Replacements in a minibinder for a DUF7683 domain-containing protein

The target is a DUF7683 domain-containing protein from Enterobacteriaceae.

Target sequence, possibly one domain of the protein: MIVYSIDVYSKTDELLLYEIIISQRNVAALYDIMGISDEDEADFSHGIGVYNINEKQARLLEKLIGKIFYSEDLIFQLSGGEL

Starting binder sequence: NKNIDELSERAQKEYKNIFFKVLQRAGVSLREAQEISKRPKLLQIFYNAYEKEPEIFKIYLQGPSEEVRKTEEYKIAKKKIEEFVEEVKKLAAQ

Co-folded model of the target and the binder:
Amino acid sequence: MIVYSIDVYSKTDELLLYEIIISQRNVAALYDIMGISDEDEADFSHGIGVYNINEKQARLLEKLIGKIFYSEDLIFQLSGGEL
Amino acid sequence: NKNIDELSERAQKEYKNIFFKVLQRAGVSLREAQEISKRPKLLQIFYNAYEKEPEIFKIYLQGPSEEVRKTEEYKIAKKKIEEFVEEVKKLAAQ
């Protein structure tokens, strides 16, 4: 099973602060929100790759998961992996 | 089996992805983890370590689960992984 997370880093030292796990029911929506190209679809579906999350994408993710997390003082990336 | 270059392109990407996630969770900065995980020699070292003791990496990667983090198995794996990462960082500085 592939699990995706929003990885949150400090801009100051670039250390990982925390991860927000994406529930399985929301995984299908990630493809459009992150703009996953046909070329990257196979890798993405296997949890391969790390994708920067810009502010627009972050606001869409907030709506998807029902949680406000965005701050311009933080770095956000979407990643996946097998659990 | 000895050489990660012999694996499929997808499998090589999967190991690189796992290596990156291990580094970030062990407290390596985003920029440094990106640099380290791309280096072929260090990726090979990670592959060898993973194949030797896959169970410690697998449980470490379940660390977002509060229940897993409470287990003795996780605590042992975390210590071994942190020691491995410190050695990788030393090699990266050479």
């Amino acid at each position: 099973m592939i699990v995706y997370s929003i990885d949150v880093y400090s801009k100051t030292d670039e250390l990982l602060l925390y991860e927000i796990i994406i529930s399985q029911r929301n995984v299908a929506a990630l493809y459009d929100i992150m703009g996953i190209s046909d070329e990257d679809e196979a890798d993405f579906s296997h949890g391969i790759g790390v994708y920067n999350i810009n502010e627009k994408q972050a606001r869409l993710l907030e709506k998807l998961i029902g949680k406000i997390f965005y701050s311009e003082d933080l770095i956000f990336q979407l990643s996946g992996g097998e659990l | 089996n000895k050489n990660i270059d012999e694996l499929s392109e997808r499998a090589q990407k999967e190991y690189k992805n796992i290596f990156f996630k291990v580094l970030q969770r062990a407290g390596v900065s985003l920029r440094e983890a990106q640099e380290i995980s791309k280096r072929p020699k260090l990726l090979q070292i990670f592959y060898n370590a993973y194949e030797k003791e896959p169970e410690i990496f697998k449980i470490y990667l379940q660390g977002p689960s509060e229940e897993v983090r409470k287990t003795e198995e996780y605590k042992i794996a975390k210590k071994k992984i942190e020691e491995f990462v410190e050695e990788v960082k030393k090699l990266a500085a050479q």

Every structure and effect described here comes from computing and comparing models of the complex, and none is measured.

How does R25K change binding to the target?

Prediction: It erodes binding. Binder Arg25, in helix 1, forms a salt bridge with target Glu19, and lysine forms one too. The contacts therefore do not explain the loss, though it suggests that keeping a charge is not always enough. The starting design remains the parent sequence, the one on which the next round builds.

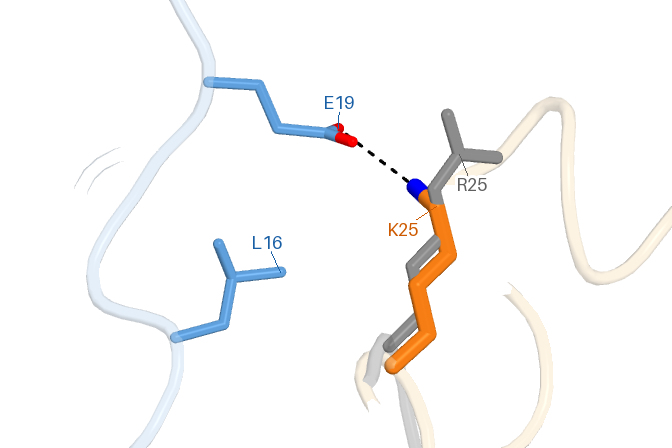
R25K is shown with target Leu16 and Glu19, with the old side chain gray, the new one orange and the target's residues blue. Throughout, dashed lines are the polar contacts of just the one model drawn; the discussion ignores those that don't recur across predictions.

Does N17W improve binding to the target?

Prediction: No, it makes modelled binding far worse. Binder Asn17, in helix 1, hydrogen-bonds to the backbone of target Gly47, Gly49 and Gly80. Tryptophan gives up those bonds and lies against target Gly49, Val50, Ser79, Gly80 and Gly81, while binder Lys21 gains a salt bridge to target Asp7. The ring may be too bulky for this glycine-rich surface. Asn17 stays.

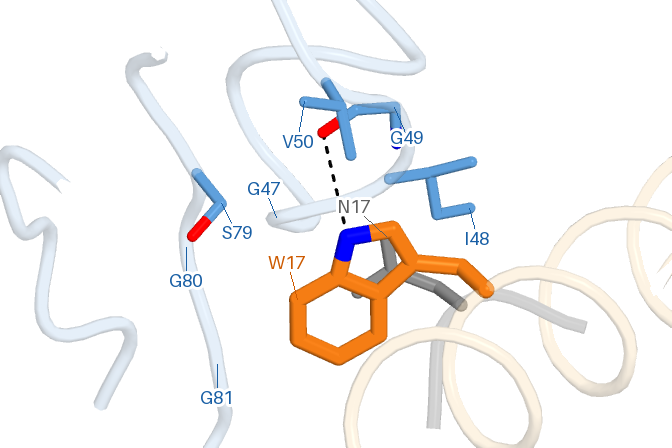
N17W is shown among target Gly47, Gly49, Val50, Ser79, Gly80 and Gly81.

Does F20Y/Q24L reduce how well the binder holds onto the target?

Prediction: Yes, the expected hold is greatly reduced. In binder helix 1, Tyr20 rests on target Val50 as Phe20 does, while Leu24 touches target Tyr9 without the hydrogen bond that Gln24 makes. Other contacts shift: binder Asn17 loses its bond to target Gly80, and binder Lys21 switches from target Ser79 to the Gly80 backbone. Losing the polar group at position 24 may matter, but neither replacement is tested alone. Both are dropped.

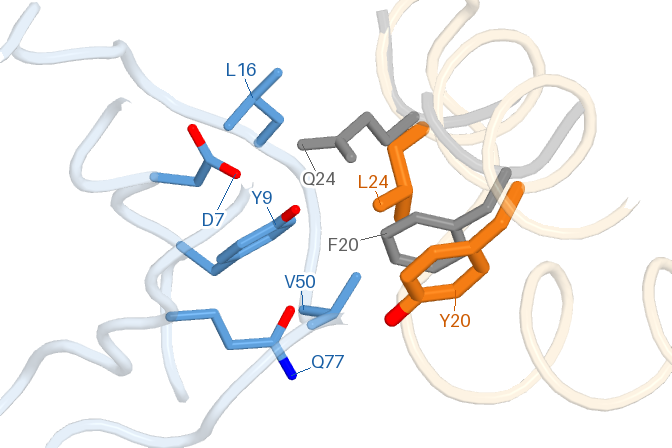
F20Y/Q24L is shown with target Tyr9, Leu16, Val50 and Gln77.

Briefly, what does S29D/L30I do to binding?

Prediction: It erodes binding severely. In the parent sequence, loop residue Ser29 touches target Glu14. Binder Leu30, in helix 2, sits against target Tyr9 and Gln77 and shares a backbone hydrogen bond with Glu14. The variant cannot be placed reliably on the target, so its contacts are unknown. Repulsion between the new aspartate and Glu14 is one possible cause, and a poor fit of isoleucine is another. The parent sequence stands.

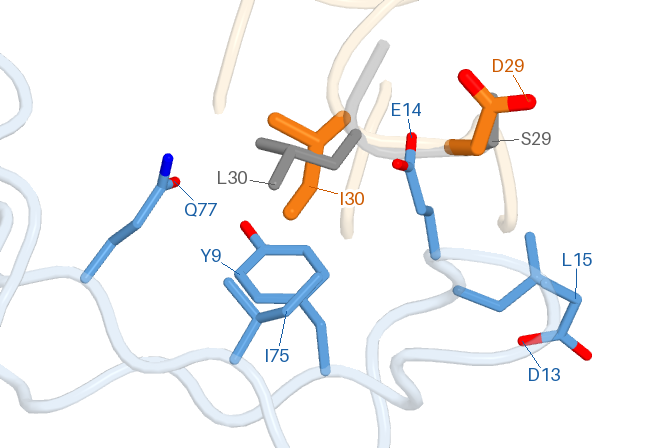
S29D/L30I is shown with target Tyr9, Asp13, Glu14 and Gln77.

Does Q24R improve binding to the target?

Prediction: Yes, computed binding improves. Binder Gln24 hydrogen-bonds to target Tyr9. Arginine keeps that bond, adds salt bridges to target Asp7 and Glu19, and lies against target Leu16. Its long chain and positive tip appear well matched to a site where acidic groups adjoin a hydrophobic one. Elsewhere, binder Lys21 gains a bond to the target Gly80 backbone, binder Leu30 gains contact with target Glu14, and binder Arg10 leaves target His46. Q24R enters the parent sequence.

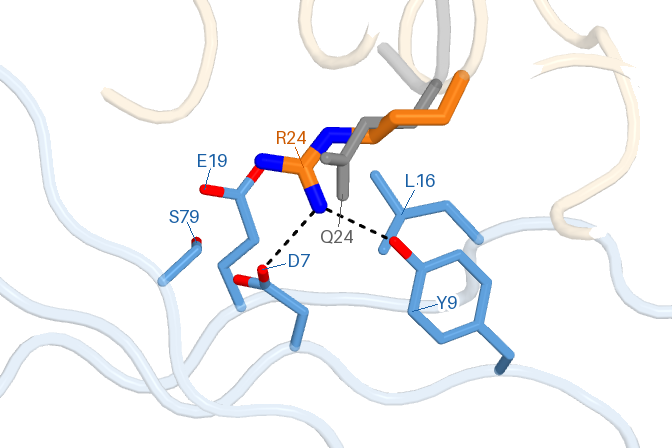
Q24R is shown with target Asp7, Tyr9, Leu16 and Glu19.

Does R24D loosen the binder's hold on the target?

Prediction: Yes, the modelled hold is much weaker. Aspartate at binder position 24 still bonds to target Tyr9 and touches Leu16, but arginine's salt bridges to target Asp7 and Glu19 are gone. This suggests that the Tyr9 bond cannot make up for putting a negative charge in an acidic neighborhood. Arg24 stays.

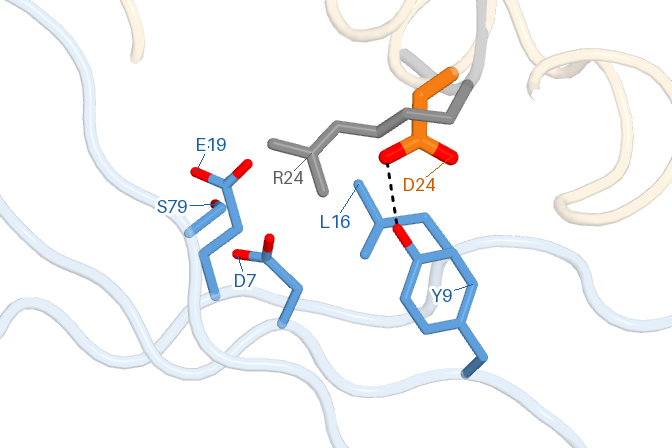
R24D is shown with target Asp7, Tyr9, Leu16 and Glu19.

In short, how does F20Y/V28I/S29D change binding?

Prediction: It erodes binding sharply. In the parent sequence, Phe20 rests on target Val50, while in the binder's loop Val28 grazes target Leu15 and Ser29 meets target Glu14. No dependable arrangement emerges for the variant. This round shares S29D with the earlier variant that could not be placed, which casts suspicion on an acid near Glu14 without isolating it. None of these replacements is kept.

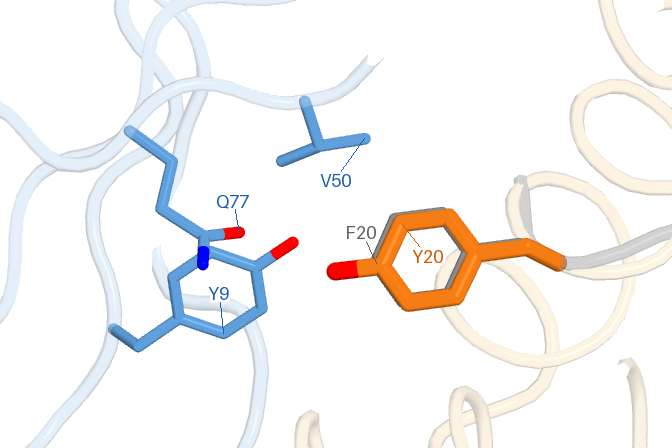
F20Y is shown with target Tyr9, Val50 and Gln77, with the variant overlaid on the earlier design's pose.

Does S29R/Q34T improve binding to the target?

Prediction: Yes, binding is expected to improve. Binder Ser29 sits against target Glu14, whereas Arg29 only brushes target Asp13, Glu14 and Leu15. In binder helix 2, Gln34 skims target Gln77, and Thr34 has no lasting contact. These contacts do not account for the gain. A positive charge near the acidic target loop may help, but neither replacement can take the credit alone. Both join the parent sequence.

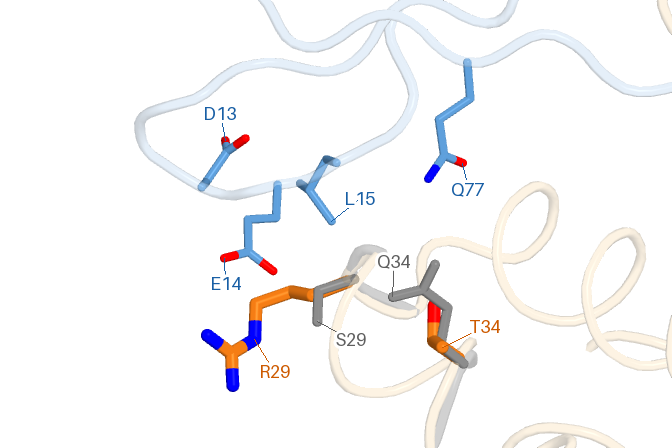
S29R/Q34T is shown with target Asp13, Glu14, Leu15 and Gln77.

Does N17I reduce how well the binder holds on?

Prediction: No, the computed hold is about the same. Binder Asn17 now bonds to the backbone of target Gly47 and Gly80. Isoleucine instead leans on target Gly49, and binder Arg29 settles against target Asp13 and Glu14. The asparagine's hydrogen bonds thus seem replaceable, which points to size or shape as the trouble with tryptophan. With no clear gain, the parent sequence keeps Asn17.

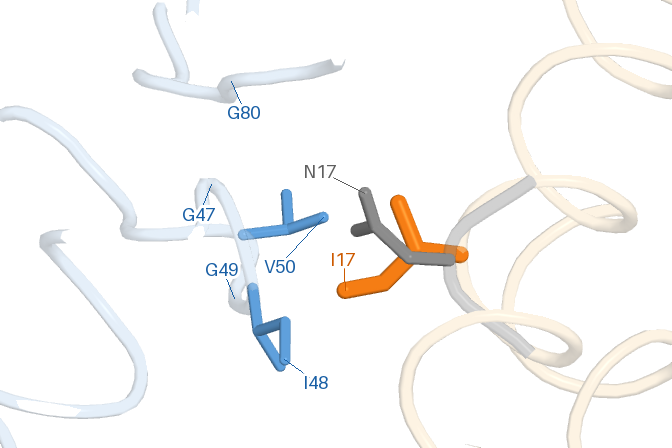
N17I is shown with target Gly47, Gly49 and Gly80.

How does E14Y/P64S/E67K change binding?

Prediction: It boosts binding. In binder helix 1, Glu14 and its replacement Tyr14 both lie against target Ile48. In a binder loop, Ser64 makes fuller contact with target Glu19 than Pro64 does. Binder position 67, in helix 5, has no consistent partner before or after. An aromatic ring may cover Ile48 better, and shedding two negative charges may suit this acidic target, but the contributions cannot be separated. All three are carried forward.

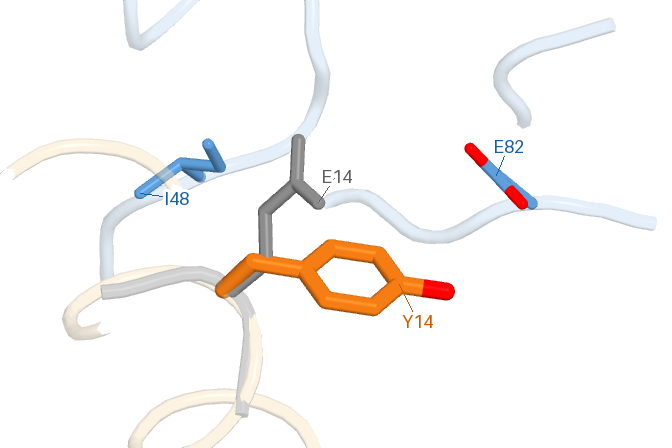
E14Y is shown with target Ile48 and Glu82.

Does Y14A/R29E improve binding to the target?

Prediction: No, it makes expected binding far worse. In the parent sequence, Tyr14 covers target Ile48, and Arg29 touches target Asp13 and bonds to its backbone. The variant's position on the target is too uncertain to read contacts from. Alanine offers little surface to Ile48, and glutamate would bring a negative charge toward target Asp13 and Glu14, so either could be responsible. Both are discarded.

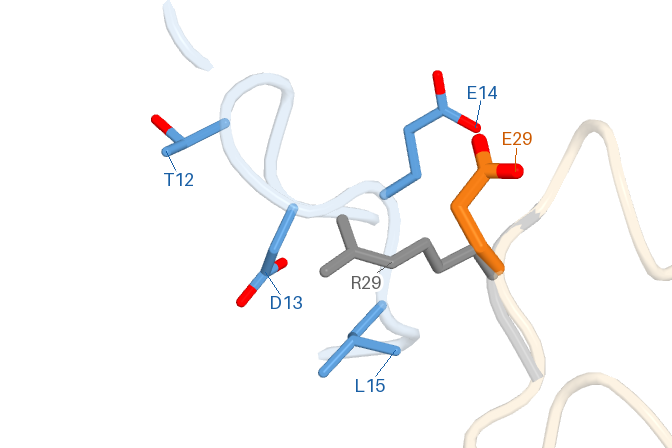
R29E is shown with target Thr12, Asp13, Glu14 and Leu15, with the variant overlaid on the earlier design's pose.

Does K21Q/L30K weaken the binder's hold on the target?

Prediction: Yes, the modelled hold falls steeply. Binder Lys21, in helix 1, bonds to target Ser79 and the Gly80 backbone. Binder Leu30 nestles among target Tyr9, Glu14, Ile75 and Gln77. The variant yields no trustworthy complex. Lysine may be a poor occupant of leucine's partly hydrophobic site, and glutamine may not reproduce the bonds of Lys21. The parent sequence is unchanged.

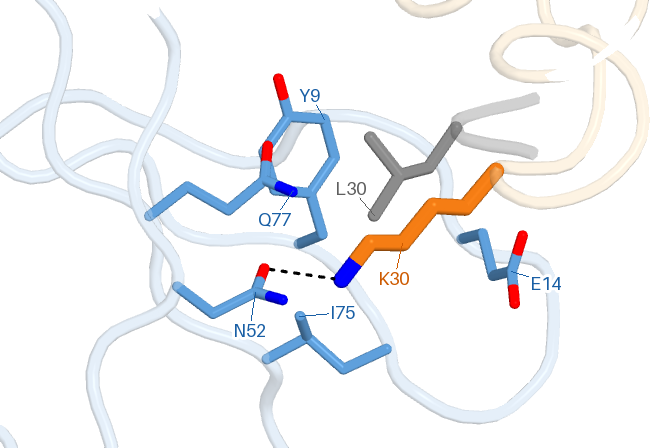
L30K is shown with target Tyr9, Glu14, Ile75 and Gln77.

Briefly, what does R10V/K13W do to binding?

Prediction: It erodes binding heavily. Binder Arg10 and Lys13, in helix 1, each form a salt bridge with target Asp43 and lie against target Ile48. Val10 hardly reaches Ile48, Trp13 still rests on it, and neither can pair with Asp43. Binder Tyr14 also loses Ile48, and binder Ser64 loses target Glu19. This patch seems to need positive charge as well as hydrophobic contact. Neither replacement is kept.

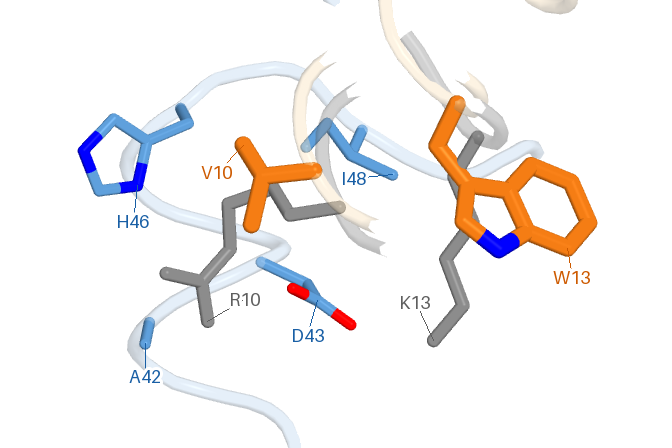
R10V/K13W is shown with target Ala42, Asp43, His46 and Ile48.

Does R24E improve binding to the target?

Prediction: No, it makes computed binding worse. Binder Glu24 keeps the bond to target Tyr9 and the contact with Leu16, but sets a negative charge near target Asp7 and Glu19, arginine's salt-bridge partners. Binder Lys21 also loses its bond to target Gly80. Charge reversal probably underlies the losses with both acids, although the contacts do not explain why aspartate's earlier drop is larger. Arg24 remains.

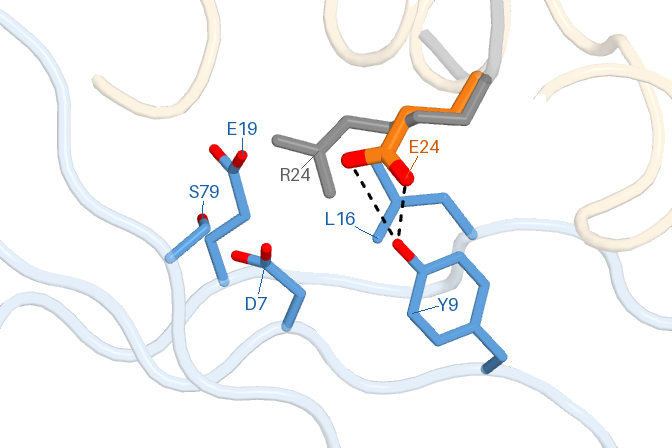
R24E is shown with target Asp7, Tyr9, Leu16 and Glu19.

Does K13L/R24Y/L30V reduce how well the binder holds on?

Prediction: Yes, the expected hold is far weaker. These replacements remove the charges that pair binder Lys13 with target Asp43 and binder Arg24 with target Asp7 and Glu19. They also shorten binder Leu30, which reaches target Ile75 and Gln77. The variant has no credible placement, so the loss cannot be traced to one site. The parent sequence stands.

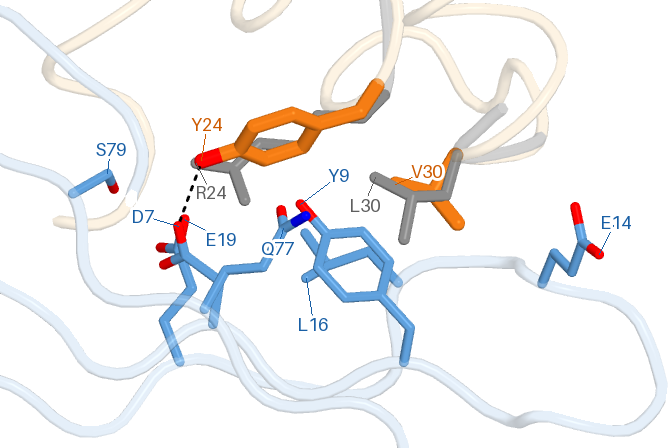
R24Y/L30V is shown with target Asp7, Tyr9, Glu14, Glu19 and Gln77.

In short, how does F20R/R24M/L30V change binding?

Prediction: It erodes binding greatly. Binder Arg20 keeps phenylalanine's contact with target Val50 and adds a hydrogen bond to target Gln77. Binder Met24 touches target Tyr9 but lacks arginine's salt bridges and hydrogen bond. Binder Val30 retains target Tyr9 and Glu14, including the backbone bond, yet falls short of Ile75 and Gln77. The losses at positions 24 and 30 plausibly outweigh the new bond, though Arg20 may carry its own cost. All three are dropped.

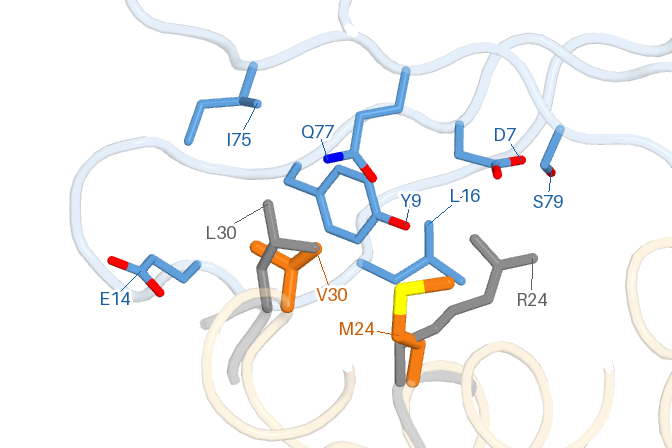
R24M/L30V is shown with target Asp7, Tyr9, Glu14, Ile75 and Gln77.

Does R10M/F20T improve binding to the target?

Prediction: No, it makes modelled binding far worse. Binder Met10 spreads over target Ala42, His46 and Ile48 but forfeits arginine's salt bridge to Asp43. Binder Thr20 loses phenylalanine's contact with target Val50 and finds no stable substitute. Binder Arg24 also slips off target Leu16, and binder Leu30 off target Ile75. The missing charge and the missing ring may both contribute. Neither replacement is kept.

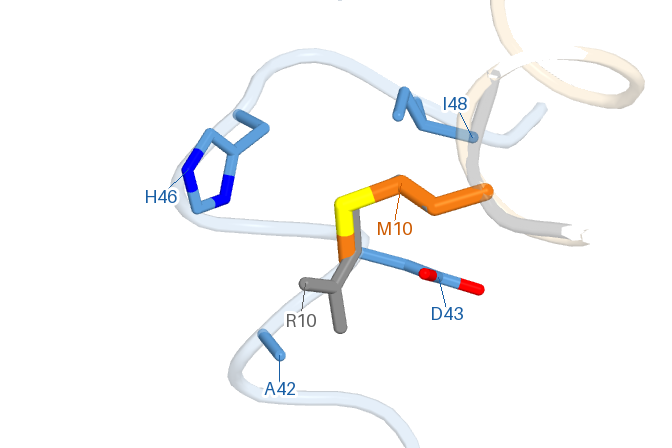
R10M is shown with target Ala42, Asp43, His46 and Ile48.

Which design comes out best overall?

Prediction: The design carrying E14Y/Q24R/S29R/Q34T/P64S/E67K is expected to bind far better than the starting one, and its interface is modelled with confidence.

Its sequence: NKNIDELSERAQKYYKNIFFKVLRRAGVRLREATEISKRPKLLQIFYNAYEKEPEIFKIYLQGSSEKVRKTEEYKIAKKKIEEFVEEVKKLAAQ

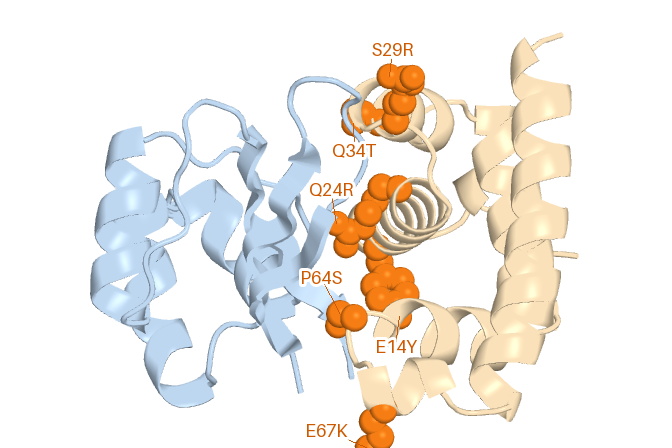
The whole final complex is shown with the target pale blue, the binder pale orange and the side chains that differ from the start as orange spheres.

What does this target want from a binder?

The predictions favor positive side chains facing the target's acidic patches, with hydrophobic contacts between them. The clearest case is binder Arg24, which links target Asp7, Glu19 and Tyr9. Arginine is also preferred to lysine at binder position 25, opposite target Glu19. Binder position 17 accepts either asparagine or isoleucine against the target's glycines.

The remaining preferences rest on combined replacements and are less certain. They favor binder Arg10 and Lys13 beside target Asp43, binder Phe20 on target Val50, and binder Lys21 bonded to target Ser79 and Gly80. Binder position 30 appears to need leucine's hydrophobic reach toward target Tyr9, Ile75 and Gln77, with its backbone bonded to target Glu14. Binder Tyr14, Arg29 and Ser64 each belong to a favorable combination and touch target Ile48, Asp13 and Glu19, respectively.

On the binder, the predictions argue against an acid at position 24 and probably at 29, against tryptophan at 17, and against combinations that trade salt bridges for hydrophobic contact alone.